The starting design is an antibody Fv that sits over a target loop bearing a tyrosine and two adjacent tryptophans, with its light chain reaching onto nearby strands. The target is a peptidase inhibitor family I36 protein from Actinomycetes. All structures and binding effects described here are computed, not measured.

Target: MPTAAASASECGGGLVCIFNEANFGGFLGSRGPGIGIMNVSRNANDKMSSWINNTGGHAAWYQHANGGGKCHTMTPFSNNNYVGWWSNDTLTSWRTNRGC

Starting design: VH: QITLKESGPTLVKPTQTLTLTCTFSGFSLSTDYMEFSWIRQPPGKALEWLASILSSGTKMYNPSLKSRLTVTKDTSKNQVVLTMTNMDPVDTATYYCARSDKKGGGYWGQGTLVTVSS VL: DIQMTQSPSSLSTSVGDRVTITCRASQDVSEGLAWYQQKPGKAPKLLIYDTDTLASGVASRFSGSGSGTDFTFTISSLQPEDVATYFCQQFNRASPTFGQGTKLEIK

In silico complex, binder last:
């Protein structure tokens, strides 16, 4: 049985990853670079608390579907282990082909 | 109406352990998605974040103070508790508890001044 | 830690005047910047988050702008009840940090 790892190691090289819990816990999904705006699945909607960008490109996440609402940039080869009070659990759509 | 109230000692001697309790009303810790934080403000100085406990139970600590801090949540009592060890006069501050929710709401308690002195 | 530097440290101006306060982060915080109002003996009150989003119930004379490292807070027309200390906070990183504040007074 796989162990549900709450760590950065779940985000392989070349991926942008989003997580339900702070400190990269509760993996929600990943995307390779160069992907345009996509809405997250219903189960992942409004759940992100942390993210990792293991790509050389900028990515972004959005408060509303289809790139709507407030935009937040995910810079190359960086992470955010807690997106903060007002941004926590608000991700609805995201892209990996550019930042805000 | 949602309220937060900090309680605990107002005077602590150096080296003692501080325990502060934040008691909530107007919502339930067992059913609501909320994050709680402890923040302090030394007199005339900037606010300093100490610790947070997320609705998931995940705890986060200011790295410069992590070895001295413990935060816990008691859902049956609607309380969040901060423990800070080895108090020093530089730790004299007003201590606040605060919460946020998924709807962009934020609320702070009134704060409690803790003086660390011989 | 990310250092937040506010300017000016204090400011005295007249009712009806436009007030501008700046905040600079030592590192890029993208849009993760909030502004608070704190009156003596009271807890801080959130005014603006995500750089330019007004918190619930906050008057429209308050606004924010900026991105990255340079941020501006504006009161379009100062009112008597706006006497307070104002400070910024970054929250785009795990260890949120606060500016030291700007004390605003009315002449």
């Amino acid at each position: 049985m796989p162990t549900a790892a709450a760590s950065a190691s779940e985000c392989g090289g070349g991926l942008v990853c989003i997580f339900n819990e702070a400190n990269f816990g509760g993996f929600l999904g990943s995307r390779g670079p160069g992907i345009g705006i996509m809405n997250v699945s219903r189960n992942a909607n409004d759940k992100m608390s942390s993210w990792i960008n293991n790509t050389g490109g900028h990515a972004a996440w959005y408060q509303h579907a289809n790139g709507g609402g407030k935009c937040h940039t995910m810079t190359p080869f960086s992470n955010n282990n807690y997106v903060g009070w007002w941004s926590n659990d608000t991700l609805t759509s995201w892209r990996t082909n550019r930042g805000c | 109406q949602i309220t937060l109230k900090e309680s605990g000692p107002t005077l602590v001697k150096p080296t003692q352990t501080l325990t502060l309790t934040c008691t909530f009303s107007g919502f339930s810790l067992s059913t609501d998605y909320m994050e709680f934080s402890w923040i302090r403000q030394p007199p005339g100085k900037a606010l300093e974040w100490l610790a947070s406990i997320l609705s998931s139970g995940t705890k986060m600590y200011n790295p410069s103070l992590k070895s001295r801090l413990t935060v816990t949540k008691d859902t049956s009592k609607n309380q969040v508790v901060l423990t800070m060890t080895n108090m020093d006069p530089v730790d004299t501050a007003t201590y606040y508890c605060a919460r946020s929710d998924k709807k962009g709401g934020g609320y702070w308690g009134q704060g409690t001044l803790v003086t660390v002195s011989s | 830690d990310i250092q937040m530097t506010q300017s000016p440290s204090s400011l005295s101006t007249s009712v009806g005047d436009r007030v501008t306060i700046t905040c600079r982060a030592s590192q890029d915080v993208s849009e993760g910047l909030a502004w608070y109002q704190q009156k003596p003996g009271k807890a801080p009150k959130l005014l603006i988050y995500d750089t330019d989003t007004l918190a619930s119930g906050v008057a429209s004379r308050f606004s924010g702008s900026g991105s990255g490292t340079d941020f501006t807070f504006t009161i379009s027309s100062l009112q008597p009840e706006d006497v307070a200390t104002y400070f910024c906070q970054q929250f785009n990183r795990a260890s949120p940090t606060f500016g030291q504040g700007t004390k605003l007074e009315i002449k």

Numbering is sequential along each chain, without an antibody scheme. Binder residues are marked heavy or light, and all others belong to the target.

Target Trp85 lies against heavy Glu35, Ser37, Ile39, Ala98, Ser100 and Trp108, while target Trp86 meets light Leu46, Tyr49 and Phe91. Target Tyr82 rests on heavy Leu54 and Met60 and hydrogen-bonds to heavy Glu35. Light Asp50 and Asp52 engage target Lys70. Each trial adds mutations to the best design so far, called the template.

Trial 1 introduces heavy M60Y+S100L+G106D, and predicted affinity is lower, so the starting design remains the template. In it, heavy Met60 contacts target Ala22 and Tyr82, heavy Ser100 contacts Trp85, and heavy Gly106 grazes Trp86. All three replacements are larger and could crowd these residues, but the variant has no reliable pose from which to judge.

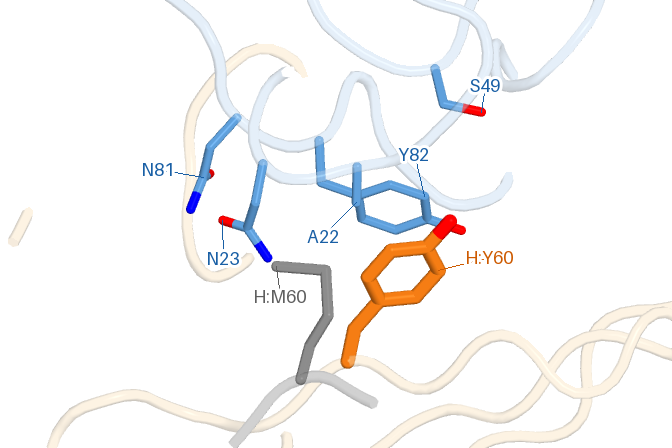
Heavy M60Y near target Ala22 and Tyr82, with the old side chain gray, the new one orange and target residues blue. Each close-up shows one of several predicted models, with close polar atoms joined by dashes; a bond that most other predictions lack is treated as absent in the text.

Trial 2, heavy Y33K with light S30E+F91Y, is predicted to strengthen binding and becomes the template. Light Ser30 only brushes target Thr73, whereas the longer glutamate lies against Thr73 and Thr75 and hydrogen-bonds to the latter. Light Tyr91 keeps the phenylalanine's contacts with Gly84 and Trp86, and heavy Lys33 has no stable partner at this stage. Better reach toward the threonines is a plausible explanation, although no mutation is tested alone.

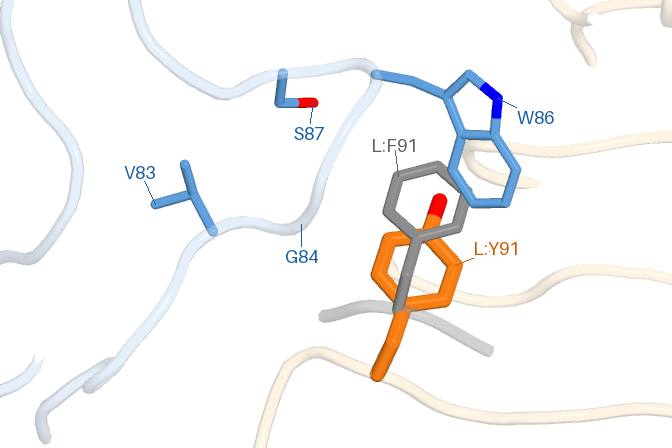
Light F91Y beside target Gly84, Trp86 and Ser87.

Trial 3 makes heavy S100M+G106D; the predicted effect is positive, and both are carried forward. Heavy Met100 retains contact with target Trp85 and adds a hydrogen bond involving the backbone, while heavy Asp106 makes no lasting contact. A flexible, nonpolar methionine may fit the indole ring better than serine does. Heavy G106D also appears in trial 1, so it does not decide the outcome by itself.

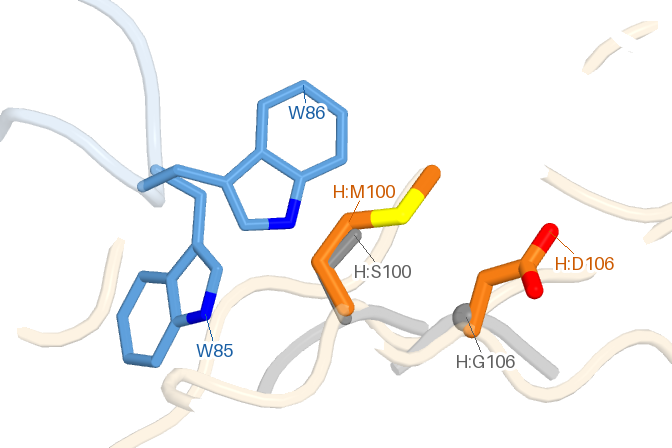
Heavy S100M+G106D with target Trp85 and Trp86.

In trial 4, heavy M60L with light N92H lowers predicted affinity, leaving the template unchanged. Heavy Leu60 keeps target Tyr82 and adds Ala22, but light His92 loses the asparagine's packing and hydrogen bond with Asn80. The binder shifts, and heavy Asp101 and Lys102 give up contacts around target Trp85 and Asn88. These losses may outweigh the new packing elsewhere.

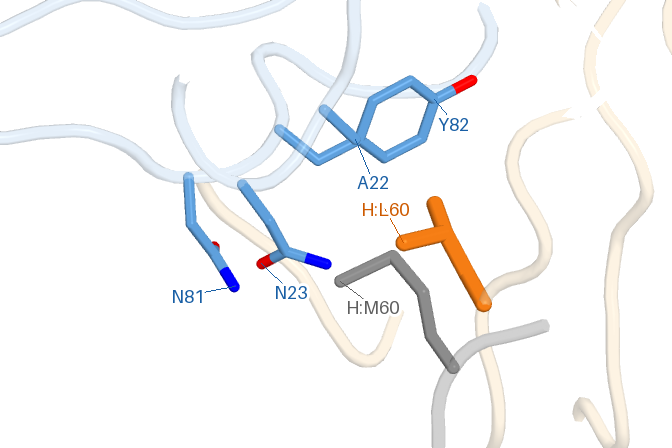
Heavy M60L near target Ala22 and Tyr82.

Trial 5 combines heavy D101Y+K102G with light E31D+R93Y and is predicted to weaken binding greatly, so the template stands. All four original residues make hydrogen bonds: heavy Asp101 to target Trp85, heavy Lys102 to the Trp85 and Asn88 backbone, light Glu31 to Thr73, and light Arg93 to Thr75 and Asn79. The variant cannot be placed with confidence, but disturbing so much polar contact is a likely cause.

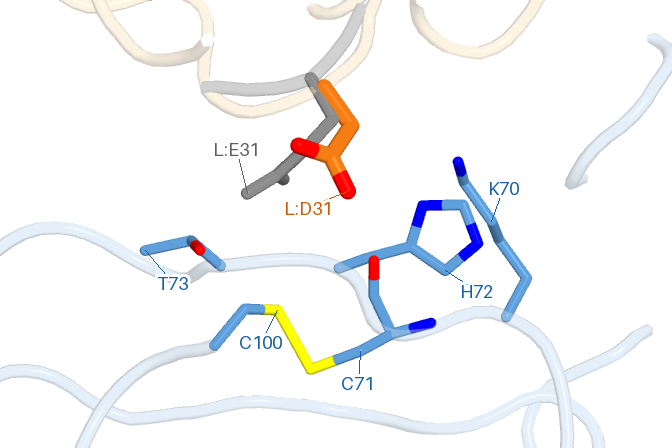
Light E31D, overlaid on the template's pose, near target His72 and Thr73.

Trial 6 tests heavy L54V+G105F with light Y91V+N92G. The predicted effect is strongly negative, and the set is dropped. In the template, heavy Leu54 covers target Tyr82, light Tyr91 covers Trp86, and light Asn92 bonds to Asn80. Shrinking all three may leave gaps, while phenylalanine at heavy 105 may crowd Trp86. No dependable pose is available to check either idea.

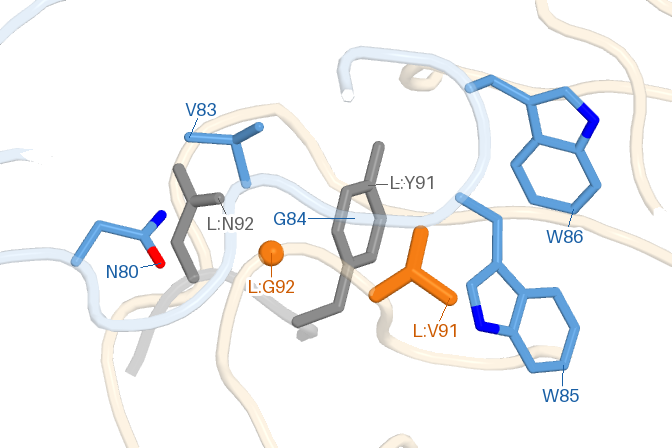
Light Y91V+N92G with target Asn80, Trp85 and Trp86.

With heavy L54P and light E30D+R93Y in trial 7, predicted affinity is far lower, and the template is retained. Heavy Pro54 loses target Tyr82. Light Asp30, one methylene shorter than glutamate, loses Trp51 and Thr75 and scarcely reaches Thr73, suggesting that charge alone is insufficient there. Light Tyr93 exchanges the arginine's hydrogen bonds for contacts with Asn80 and Tyr82, and the whole pose moves.

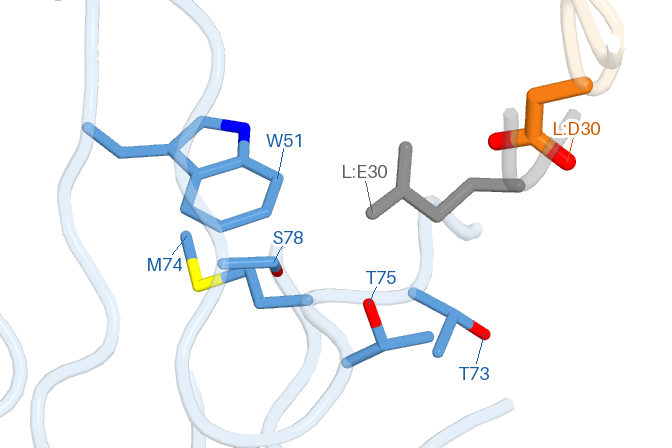
Light E30D near target Trp51, Thr73 and Thr75.

Trial 8 combines heavy D32S+E35A+S56D with light P96M; predicted affinity is higher, and this becomes the template. Heavy Ala35 gives up the glutamate's contacts with target Tyr82, including a hydrogen bond, but stays against Trp85. Light Met96 reaches Trp85 where proline does not, and heavy Met60 and light Tyr91 now touch it too. Replacing a charge with nonpolar packing around the indole plausibly helps. Heavy Lys103 also gains a main-chain hydrogen bond with Trp86, while heavy positions 32 and 56 make no stable contact before or after.

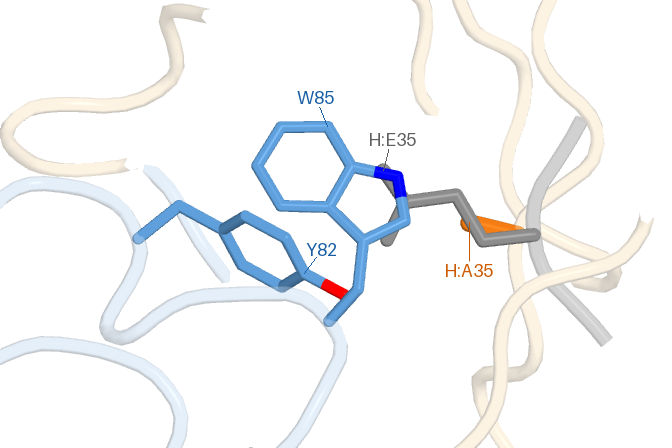
Heavy E35A beside target Tyr82 and Trp85.

Trial 9, heavy M100V with light D50E, has a negative predicted effect and is not kept. Heavy Val100 still touches both tryptophans, and light Glu50 keeps the bonds to target Lys70 and Ser87 while adding one to His72. These local contacts do not explain the decline. The loss of the main-chain bond between heavy Lys103 and Trp86, or a poorer fit of the branched valine, may contribute.

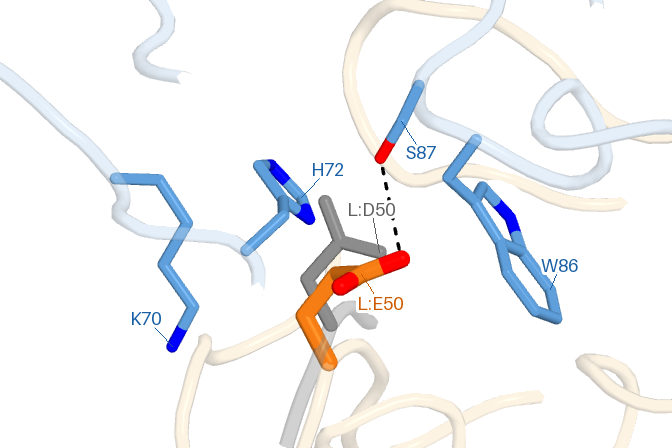
Light D50E among target Lys70, His72 and Ser87.

Heavy S52L+D106S, in trial 10, is predicted to weaken binding, so the template holds. Heavy Leu52 adds target Tyr82 to the serine's contact with Trp85, but heavy Met60 loses Trp85, and heavy Ser106 lacks the aspartate's contact with Trp86. The leucine may displace a useful neighbor, although gains elsewhere make the cause uncertain.

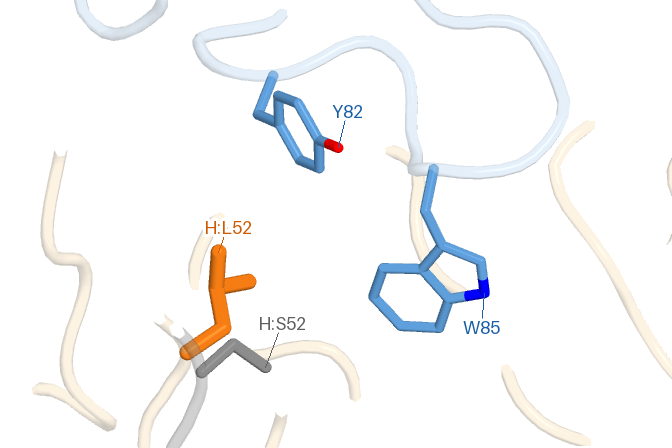
Heavy S52L next to target Tyr82 and Trp85.

Trial 11 pairs heavy G105Y with light D28S. Predicted affinity is much lower, and neither is adopted. Heavy Gly105 and light Asp28 only skim target Trp86 and Thr75, respectively, and the variant has no trustworthy pose. As in trial 6, an aromatic ring replaces this glycine, which suggests that the loop needs its small size or backbone freedom.

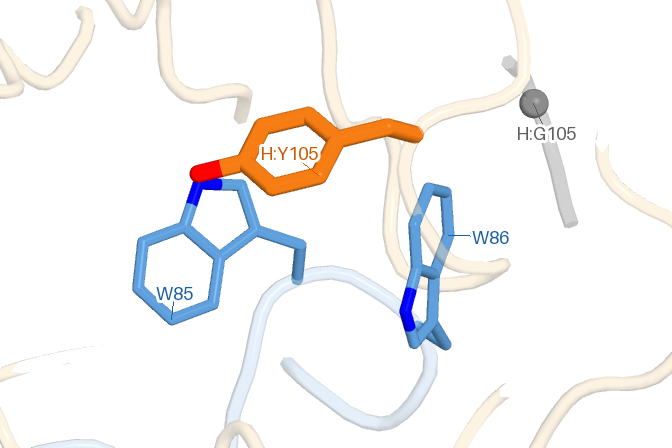
Heavy G105Y, overlaid on the template's pose, with target Trp85 and Trp86.

For trial 12, heavy M100F with light E30N+S95M, the predicted effect is negative and the template stays. Heavy Phe100 contacts both tryptophans, as methionine does, and light position 95 remains without a steady partner. Light Asn30 loses the glutamate's packing on target Trp51, Thr73 and Thr75 and its hydrogen bond, while light Glu31 also loses packing on Thr73. Together with trial 7, this points to a need for length at light 30.

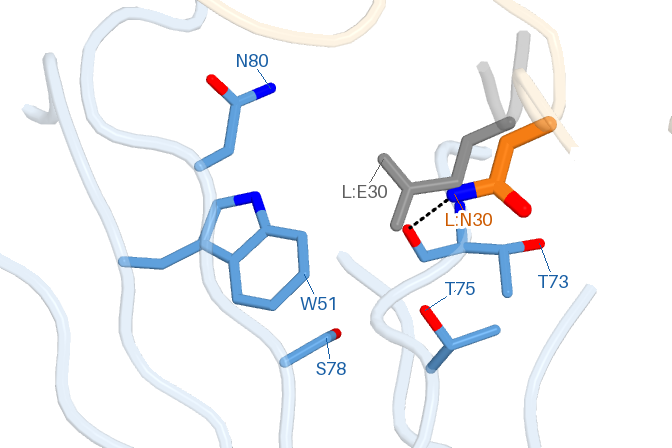
Light E30N near target Trp51, Thr73 and Thr75.

Trial 13 introduces heavy S52G with light D28T+Y91N+R93K, which lowers predicted affinity and is set aside. The light-chain replacements keep their predecessors' partners, including the target Asn79 backbone for light Lys93. Heavy Gly52, however, loses Trp85, heavy Met60 loses Tyr82 and Trp85, and heavy Lys103 loses its bond to Trp86. Looser packing around the aromatic loop is a reasonable inference.

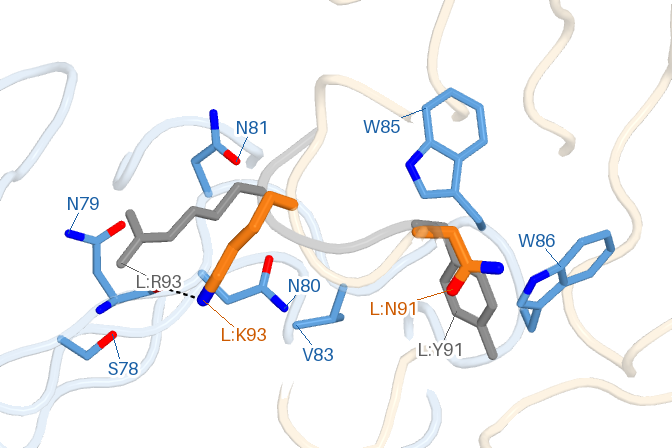
Light Y91N+R93K with target Asn79, Trp85 and Trp86.

In trial 14, heavy L54F+G104S with light N92H+A94I is predicted to weaken binding sharply, and the template is unchanged. Heavy Leu54 rests on target Tyr82, while heavy Gly104, light Asn92 and light Ala94 have only glancing contact with Trp86, Asn80 and Asn81, respectively. Every mutation adds bulk, so crowding is possible, but the variant's placement is too uncertain to show it.

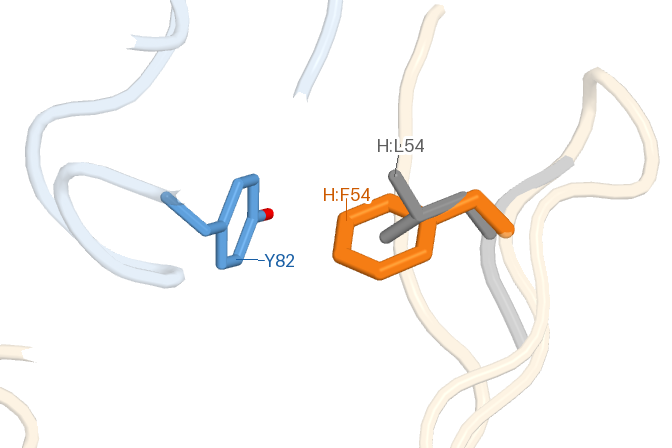
Heavy L54F, overlaid on the template's pose, beside target Tyr82.

Trial 15 makes light Y49V+Y91M, with a strongly negative predicted effect, and both are discarded. Both tyrosines lie against target Trp86 in the template, and light Tyr91 also touches Trp85. No reliable pose emerges for the variant. The replacements are hydrophobic but lack flat rings, so shape may matter here, though the two effects cannot be separated.

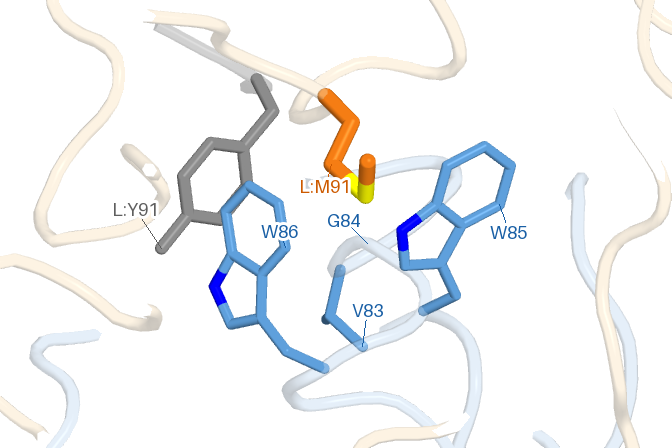
Light Y91M near target Trp85 and Trp86.

Trial 16 joins heavy L54W+D106I to light Y49F+D52N; predicted affinity is far lower, and the template is kept. Light Asn52 reduces the salt bridge with target Lys70 to a hydrogen bond, and heavy Ile106 largely withdraws from Trp86, which light Phe49 still contacts. Heavy Trp54 keeps Tyr82 and adds Ala22, but heavy Met60 loses Tyr82 and Trp85, and heavy Lys103 loses its main-chain bond. Lost charge pairing and disturbed packing may both contribute.

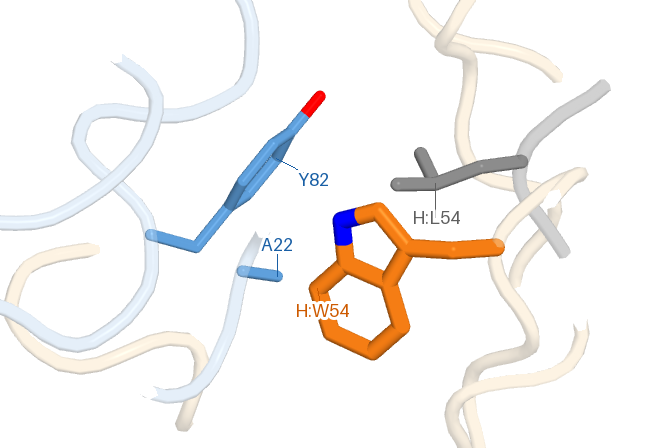
Heavy L54W with target Ala22 and Tyr82.

The best design overall comes from trial 8 and carries heavy D32S+Y33K+E35A+S56D+S100M+G106D and light S30E+F91Y+P96M. Its predicted affinity is far higher than the starting design's, and its interface is modelled with moderate confidence. In this model, heavy Lys33 forms a salt bridge with target Asp89 and hydrogen bonds to Asn20, Ser49 and the Lys47 backbone.

Final design: VH: QITLKESGPTLVKPTQTLTLTCTFSGFSLSTSKMAFSWIRQPPGKALEWLASILSDGTKMYNPSLKSRLTVTKDTSKNQVVLTMTNMDPVDTATYYCARMDKKGGDYWGQGTLVTVSS VL: DIQMTQSPSSLSTSVGDRVTITCRASQDVEEGLAWYQQKPGKAPKLLIYDTDTLASGVASRFSGSGSGTDFTFTISSLQPEDVATYFCQQYNRASMTFGQGTKLEIK

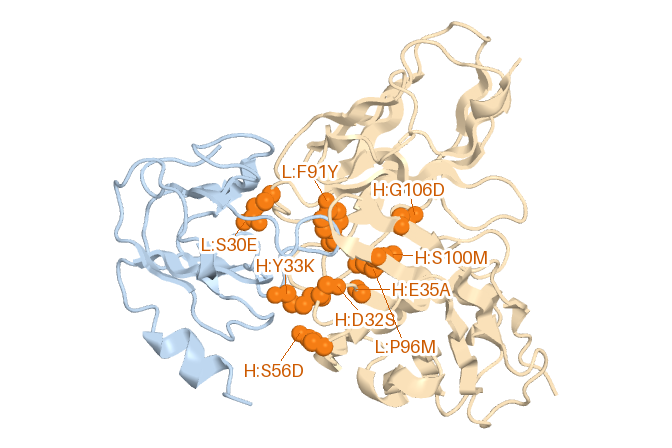
The final complex, with the target pale blue, the binder pale orange and side chains that differ from the start as orange spheres.

The predictions favor a binder that encloses target Trp85 and Trp86 in close, largely nonpolar packing. Around Trp85, this means methionines at heavy 60, heavy 100 and light 96, with small residues at heavy 35 and 52. Trp86 is best served by light Leu46 and aromatic rings at light 49 and 91, and Tyr82 by leucine at heavy 54. At the polar rim, the favored residues are a glutamate at light 30 long enough to reach Thr75, light Glu31 for Thr73, aspartates at light 50 and 52 for Ser87 and Lys70, and heavy Lys33 for Asp89.

The predictions disfavor variants that put an aromatic ring at heavy 105, shorten light Glu30, neutralize light Asp52, remove the rings beside Trp86, or replace heavy Leu54 or light Asn92. Because every trial changes several residues, these preferences are inferred from combinations. Added contacts alone do not ensure higher predicted affinity, particularly when existing ones around the two tryptophans are lost.